Side-chain changes in a nanobody modelled against an F420-non-reducing hydrogenase subunit D domain

Target, a bacterial F420-non-reducing hydrogenase iron-sulfur subunit D domain-containing protein: MDIRKRSLALFYCQNVPQSGIKQRQGLEKLYGPSIKLFPLPCSGRLEPLHLLRALEEFADAAYVVTCPEGACRYFEGNLRARKRVELARKIIASIGLEEDRVGIVMNEKERQKSLADFAKELMSRVSGLRPSPVLRPRTGFEDPERKQGDKL

Starting nanobody: QVQLVESGGGLVQAGGSLRLSCAASGFTSGNYVMAWYRQAPGKEREWVAAITSESGRTRYADSVKGRFTISRDNAKNTVYLQMNSLKPEDTAVYYCNVLEMINPDDYKLYWGQGTQVTVSA

This is the structural model for those sequences.
């Protein structure tokens, strides 16, 4: 039995406090291969395919941290991100994965968390998931949905 | 509007086979995932198998791998579940489910009425 650390793909709005390059590099050093960080110019630039590709290729879970309230440059960007995450959640459910492998954290309150705060909370949440069946090693049974170079 | 009609359920002895059909009509989009779920008495509904409309990719729950095969006929908008080597544990109402992807911001979910499968020892 291969018990490995759960991995998180974390997409985040660049307007999240303390989310610059230095902070990102520090988080990558702290969590190692268990986290991959993907800055977005704004929540409105998130596409469902971003989340699905992360799950197909390397992550047990994919989460989005939105822009702080009022900071998104696209009209209703946080709302659009929520809708797109919900679509991704339904897609993975329809193919037999737990919906909570995809999620979104809204920046709703005046007391805003740093990128490191979000990463800590989300890494803890992801640790409770079972290993993704999409990523587990082959043991002689092939999943016909897995093809070299194909994307979700 | 959109209608899903399951058929093919019935009573069968353990080791036997059944083929379920889900005929779909009324879709306005060609981009969807069709899935089979089942619900045994007193238990929660569980996902069984799925097939995508565009690529035809399939996935199966561990409990049915190697025994069940999902397939589709795009000309008839029909999905099939071939169930072989049936066990009493497969006894359930089987539901067809469709996720229709409208655009990146929107989707619709549809459920059929269900078809009973009973596997006797």
């Amino acid at each position: 039995m291969d018990i490995r650390k759960r991995s998180l793909a974390l997409f985040y709005c660049q307007n999240v406090p303390q989310s610059g390059i230095k902070q990102r590099q520090g988080l990558e050093k702290l969590y190692g291969p268990s986290i991959k960080l993907f800055p977005l110019p704004c929540s409105g630039r998130l596409e469902p395919l971003h989340l699905l590709r992360a799950l197909e290729e390397f992550a047990d879970a994919a989460y989005v941290v939105t822009c702080p309230e009022g900071a998104c440059r696209y009209f209703e960007g946080n709302l659009r991100a929520r809708k797109r995450v919900e679509l991704a959640r339904k897609i993975i459910a329809s193919i037999g994965l737990e919906e909570d492998r995809v999620g979104i954290v809204m920046n709703e309150k005046e007391r805003q968390k740093s990128l490191a705060d979000f990463a800590k909370e989300l890494m803890s949440r992801v640790s409770g998931l079972r290993p993704s069946p999409v990523l587990r090693p082959r043991t002689g049974f092939e999943d016909p949905e897995r093809k070299q170079g194909d994307k979700l | 509007q959109v209608q899903l009609v399951e058929s093919g359920g019935g009573l069968v002895q353990a080791g036997g086979s059944l083929r379920l059909s889900c005929a779909a009509s009324g879709f306005t989009s060609g981009n969807y995932v069709m899935a089979w779920y089942r619900q045994a008495p007193g238990k929660e509904r569980e996902w069984v198998a799925a097939i995508t409309s565009e690529s035809g990719r399939t996935r199966y729950a561990d409990s049915v791998k190697g025994r069940f095969t999902i397939s589709r006929d795009n000309a008839k908008n029909t999905v099939y579940l071939q169930m072989n080597s049936l066990k009493p544990e497969d006894t359930a109402v089987y539901y067809c489910n469709v996720l229709e992807m409208i655009n990146p911001d929107d989707y619709k979910l549809y459920w059929g009425q269900g078809t009973q499968v009973t596997v006797s020892a």

The site centred on a target helix presenting basic R80, K83, R84 and K90, hydrophobic L87, I91 and I95, and small S94. The nanobody's CDR3 lay along this helix and reached target P48, while its CDR1, CDR2 and framework gathered around target S94 to G96. Numbering is sequential along each chain. All structures and effects were computed rather than measured, each effect coming from a comparison of predicted interfaces. Every mutant was built on the best design so far, called the incumbent.

1. Versus the starting design, P104→A + L109→F, both in CDR3, was predicted to bind worse. A104 still rested on target P48, as the proline had, but F109 lost the leucine's contact with target K90. A poorly fitting ring or a loop loosened by the loss of proline could be responsible, and the changes were not separated. Both were discarded.

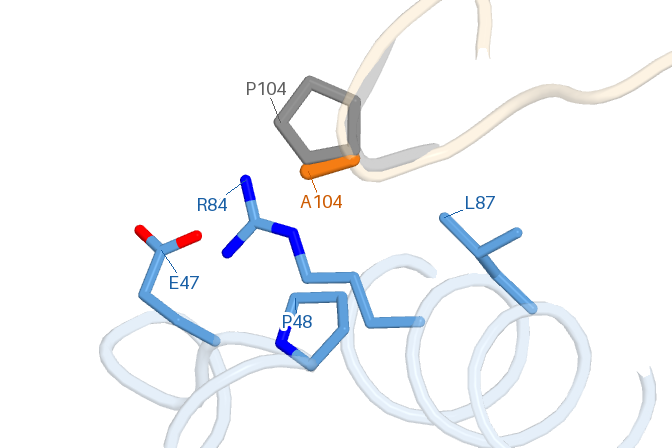
P104→A near target E47, P48, R84 and L87, with the old side chain gray, the new one orange and target residues blue, as in the other close-ups. Here and below, any dashes link polar atoms that lie close in one sampled model; the text goes by what most predictions agree on, which may be fewer bonds.

2. R57→K in CDR2 tied with the incumbent in predicted binding. The arginine had formed a salt bridge with target E56, whereas the lysine lay against target K151. Binder L109 also lost touch with target K90. Neither lost contact therefore seemed essential, and R57 was retained.

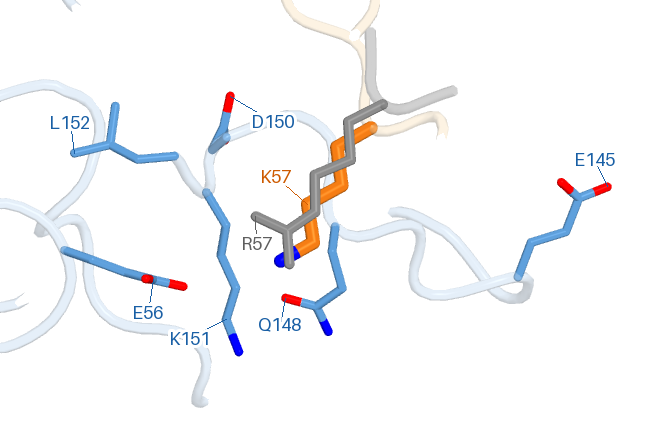
R57→K with target E56, D150, K151 and L152.

3. V33→I in CDR1 appeared to boost predicted binding. Valine had contacted only target S94, and isoleucine reached I95 as well. Its extra carbon probably filled space beside this hydrophobic end of the helix while preserving the β-branched shape. This mutant became the incumbent.

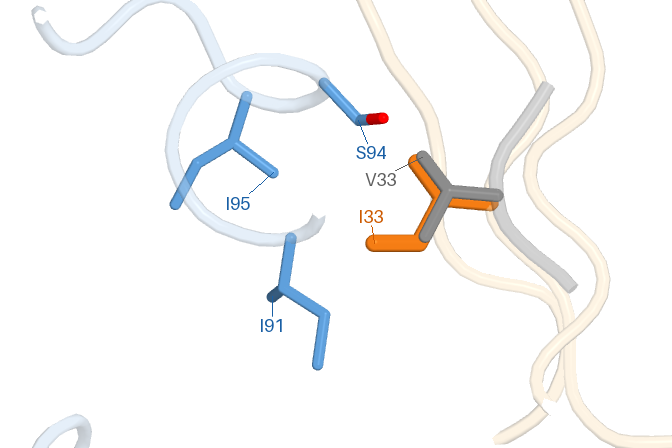
V33→I with target I91, S94 and I95.

4. P104→F + Y107→R in CDR3 was, in short, predicted to be far worse, and no reliable binding arrangement emerged. In the incumbent, P104 touched target P48 and Y107 spread over target E86, L87 and K90. Phenylalanine might have crowded the loop tip, or arginine might have brought unwelcome charge to a basic helix. Neither could be blamed individually, and both were dropped.

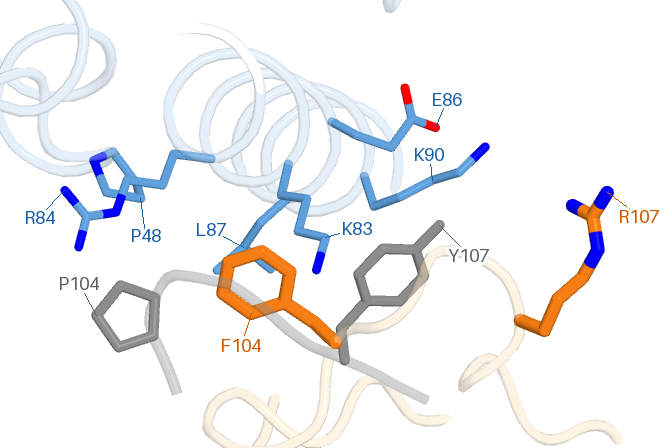
P104→F + Y107→R laid onto the earlier design's pose, with target P48, E86, L87 and K90.

5. After I33→V + A35→H in CDR1, the modelled interface was plausibly much less stable, and the nanobody could not be placed with confidence. I33 had contacted target S94 and I95, while A35 only grazed S94. The mutant amounted to the starting design plus H35, which implicated the histidine, probably too bulky so close to the helix. The incumbent stood.

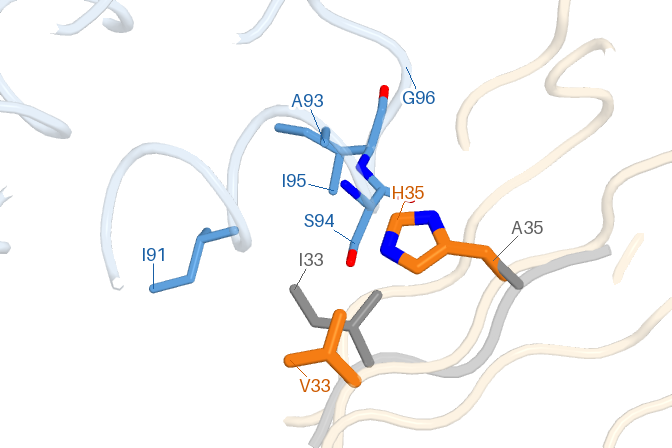
I33→V + A35→H laid onto the earlier design's pose, with target I91, S94, I95 and G96.

6. Versus the incumbent, D105→N in CDR3 was predicted to bind about equally well. The contact with target K83 persisted, the salt bridge to target R84 became a hydrogen bond, and the nanobody shifted on the target. A neutral polar partner for R84 apparently served about as well as aspartate. The change was not adopted.

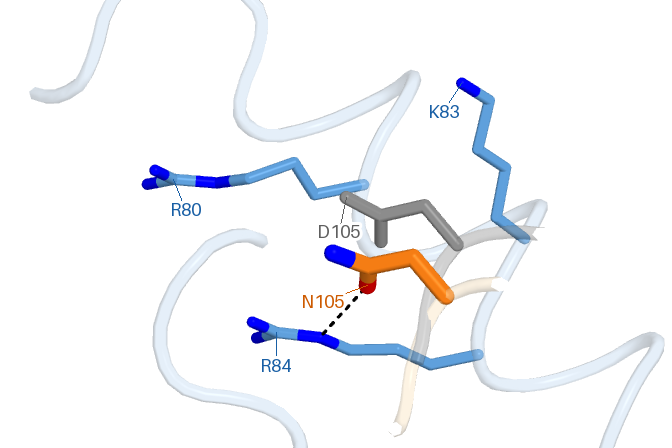
D105→N with target R80, K83 and R84.

7. N97→H, at the base of CDR3, drew level with the incumbent in computed binding. Both side chains made only glancing contact with target S94. Elsewhere, binder R59 gained a salt bridge to target D150, without evident benefit. N97 stayed.

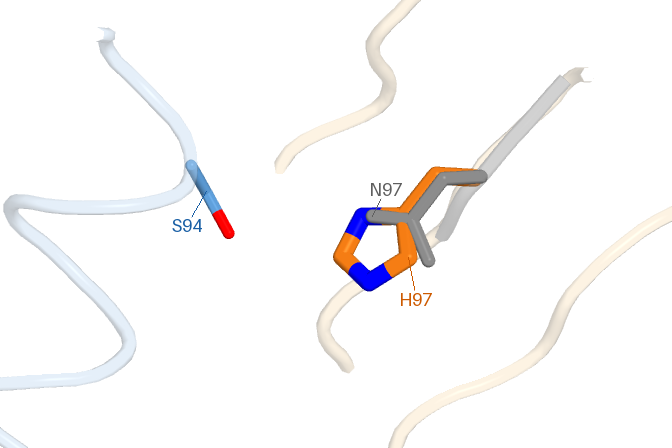
N97→H with target S94.

8. M101→I + D105→E in CDR3 appeared to strengthen modelled binding. Methionine had touched target I91, and isoleucine contacted both L87 and I91. Glutamate kept the salt bridge to target R84 and extended the packing from K83 alone to R80, K83 and R84. Better coverage of the hydrophobic patch and a longer reach into the basic cluster were both reasonable explanations, but their shares were unresolved. Both changes entered the incumbent.

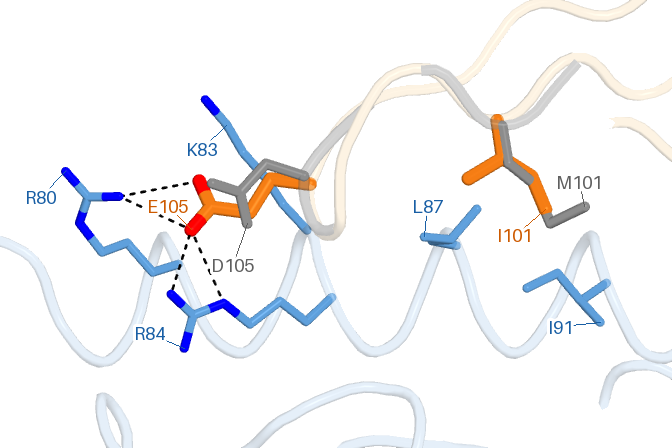
M101→I + D105→E with target R80, K83, R84, L87 and I91.

9. In a word, the prediction for Y107→M in CDR3 was worse. Methionine touched the same target residues, E86, L87 and K90, although binder L99 lost contact with target S94. A flat, rigid ring may have covered these side chains and steadied the loop better than a flexible chain could. Y107 was kept.

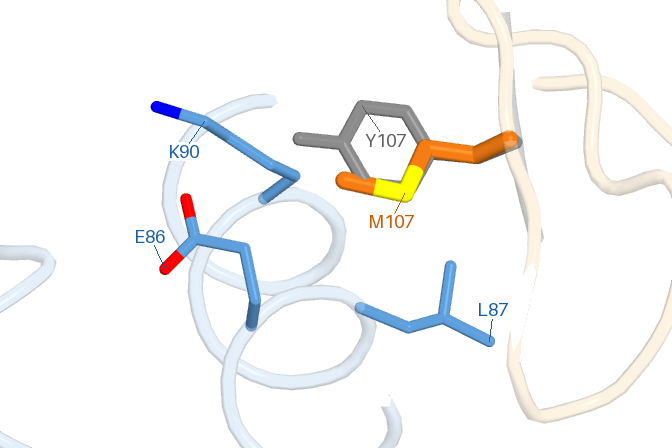
Y107→M with target E86, L87 and K90.

10. The predicted interface after L99→Y + E105→D in CDR3 was plausibly far less stable, with no dependable placement of the nanobody. L99 had nestled among target K90, I91 and S94, and E105 had paired with target R84. Because earlier designs had accommodated aspartate at 105, suspicion fell on the bulky tyrosine, though it was not tested alone. Neither change was kept.

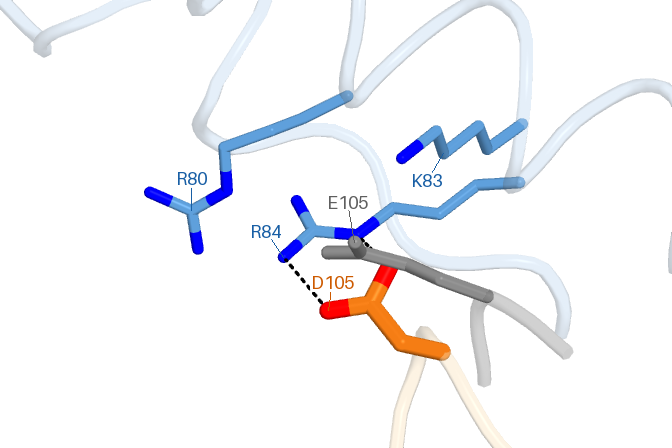
E105→D with target R80, K83 and R84.

11. Versus the incumbent, E105→L was expected to bind worse. Leucine still lay against target R80, K83 and R84, but the salt bridge disappeared and the binding position shifted. Since asparagine had matched aspartate here, the likely deficit was the absence of any polar partner for R84, rather than of charge alone. E105 remained.

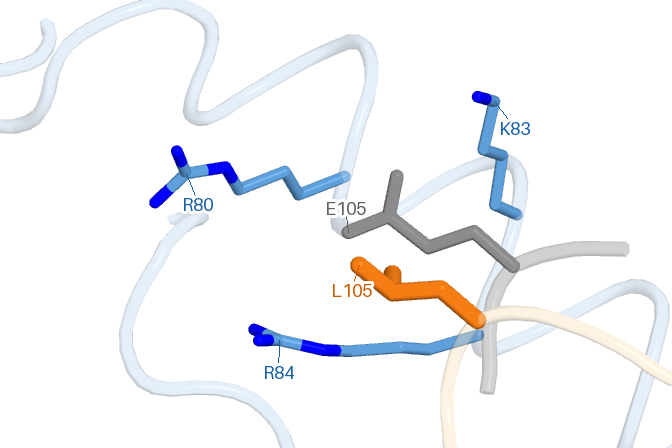
E105→L with target R80, K83 and R84.

12. Y32→L in CDR1 against the incumbent was a tie in modelled binding. Neither residue made lasting contact with the target, which probably explained the indifference, even next door to binder I33. The tyrosine was left in place.

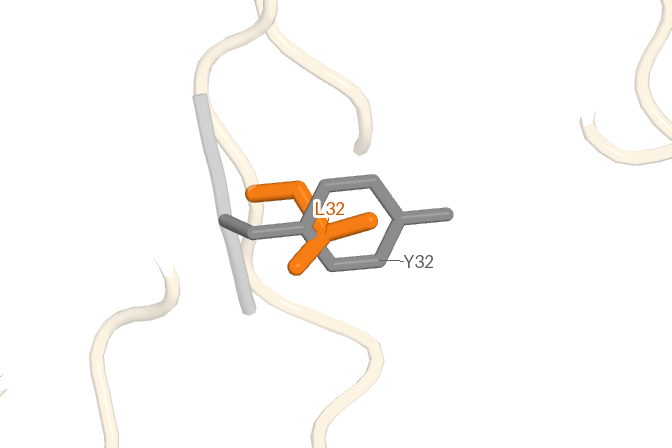
Y32→L, with no target residue near enough to be drawn.

13. T52→N in CDR2 appeared neutral for predicted binding. One small polar side chain replaced another, and neither engaged the target consistently. The incumbent was unchanged.

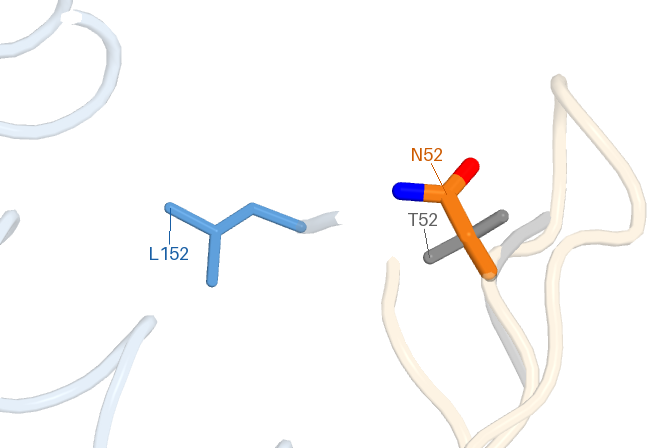
T52→N with target L152.

14. L99→R in CDR3 could be summed up as far worse in prediction, yielding no trustworthy complex. Leucine had packed against target K90, I91 and S94. Arginine presumably forced a long, charged side chain into a snug, largely nonpolar space beside a lysine. Together with the tyrosine-containing mutant, this suggested little room for larger residues, and L99 was retained.

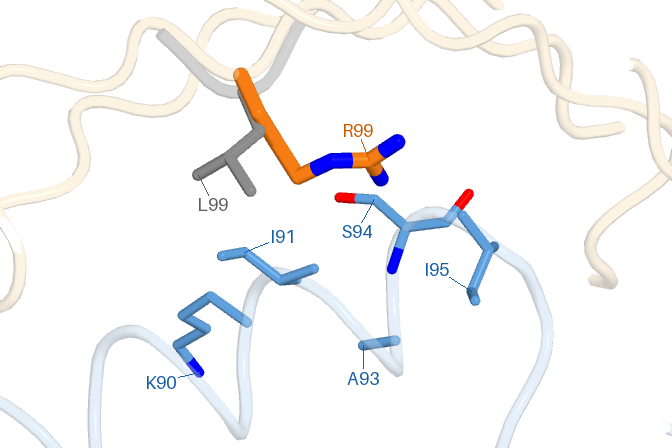
L99→R laid onto the earlier design's pose, with target K90, I91, S94 and I95.

15. After L99→I, the computed interface was plausibly less stable. Isoleucine preserved the contacts with target K90 and I91 but not with S94. The two residues are alike in size and hydrophobicity, so shape probably mattered, with leucine branching farther from the backbone. The change was rejected.

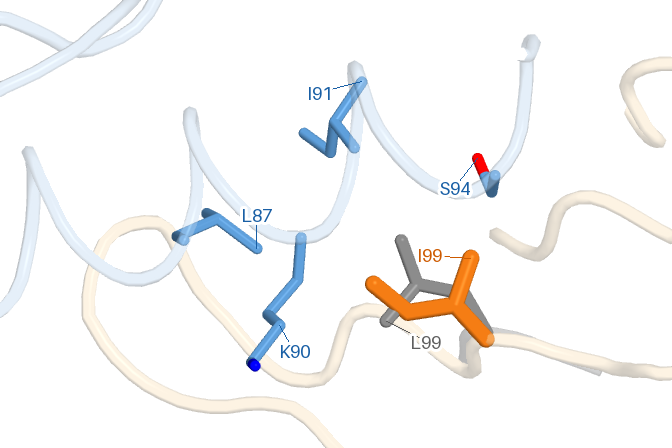
L99→I with target L87, K90, I91 and S94.

16. Versus the incumbent, N103→F in CDR3 was predicted to bind about as well. Asparagine had merely brushed target L87, whereas phenylalanine packed against P48, L49 and L87. However, binder P104 lost target P48 and binder E105 lost target R80, so the gains may have been offset by displacement of neighbours. N103 was kept.

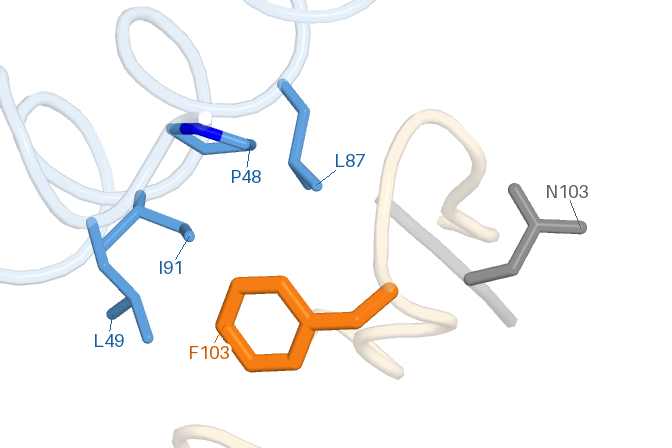
N103→F with target P48, L49, L87 and I91.

The best design overall was mutant 8, carrying V33→I + M101→I + D105→E. It had a confidently modelled interface and was predicted to bind far better than the starting nanobody.

Final nanobody: QVQLVESGGGLVQAGGSLRLSCAASGFTSGNYIMAWYRQAPGKEREWVAAITSESGRTRYADSVKGRFTISRDNAKNTVYLQMNSLKPEDTAVYYCNVLEIINPEDYKLYWGQGTQVTVSA

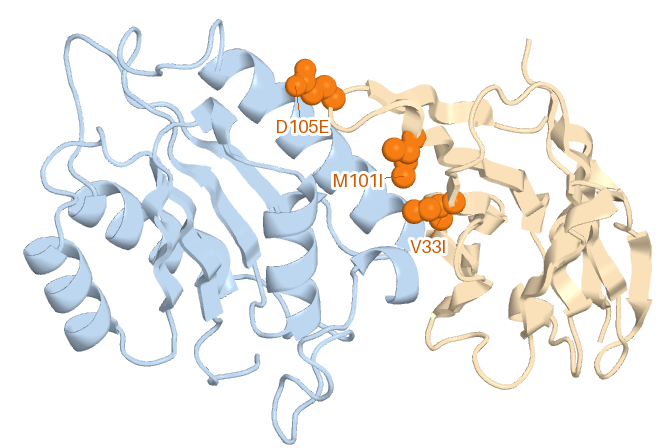
The whole final complex, with the target pale blue, the binder pale orange and side chains that differ from the start as orange spheres.

The predictions favored close-fitting aliphatic side chains along the target's L87, I91 and I95 surface: isoleucine at binder 33, leucine specifically at 99, and isoleucine at 101, the last supported only jointly with E105. Position 105 called for a polar partner for target R84, with glutamate in the best design, and tyrosine was preferred to methionine at 107, across target E86, L87 and K90. In the final model, binder Y37, W47 and R59 also hydrogen-bonded to the backbone of target A93, S94 and I95, respectively, although these positions were never varied. Binder R57 met target K151 and L152, P104 touched P48, and L109 touched K90.

The predictions disfavored histidine at binder 35, arginine, isoleucine and probably tyrosine at 99, leucine at 105, and the paired replacements of P104 with changes at 107 or 109. The changes tried at 32, 52, 57, 97 and 103 made little difference, even where they added contacts. Overall, the modelled target rewarded modest extensions of existing packing, with a polar group kept facing its basic cluster.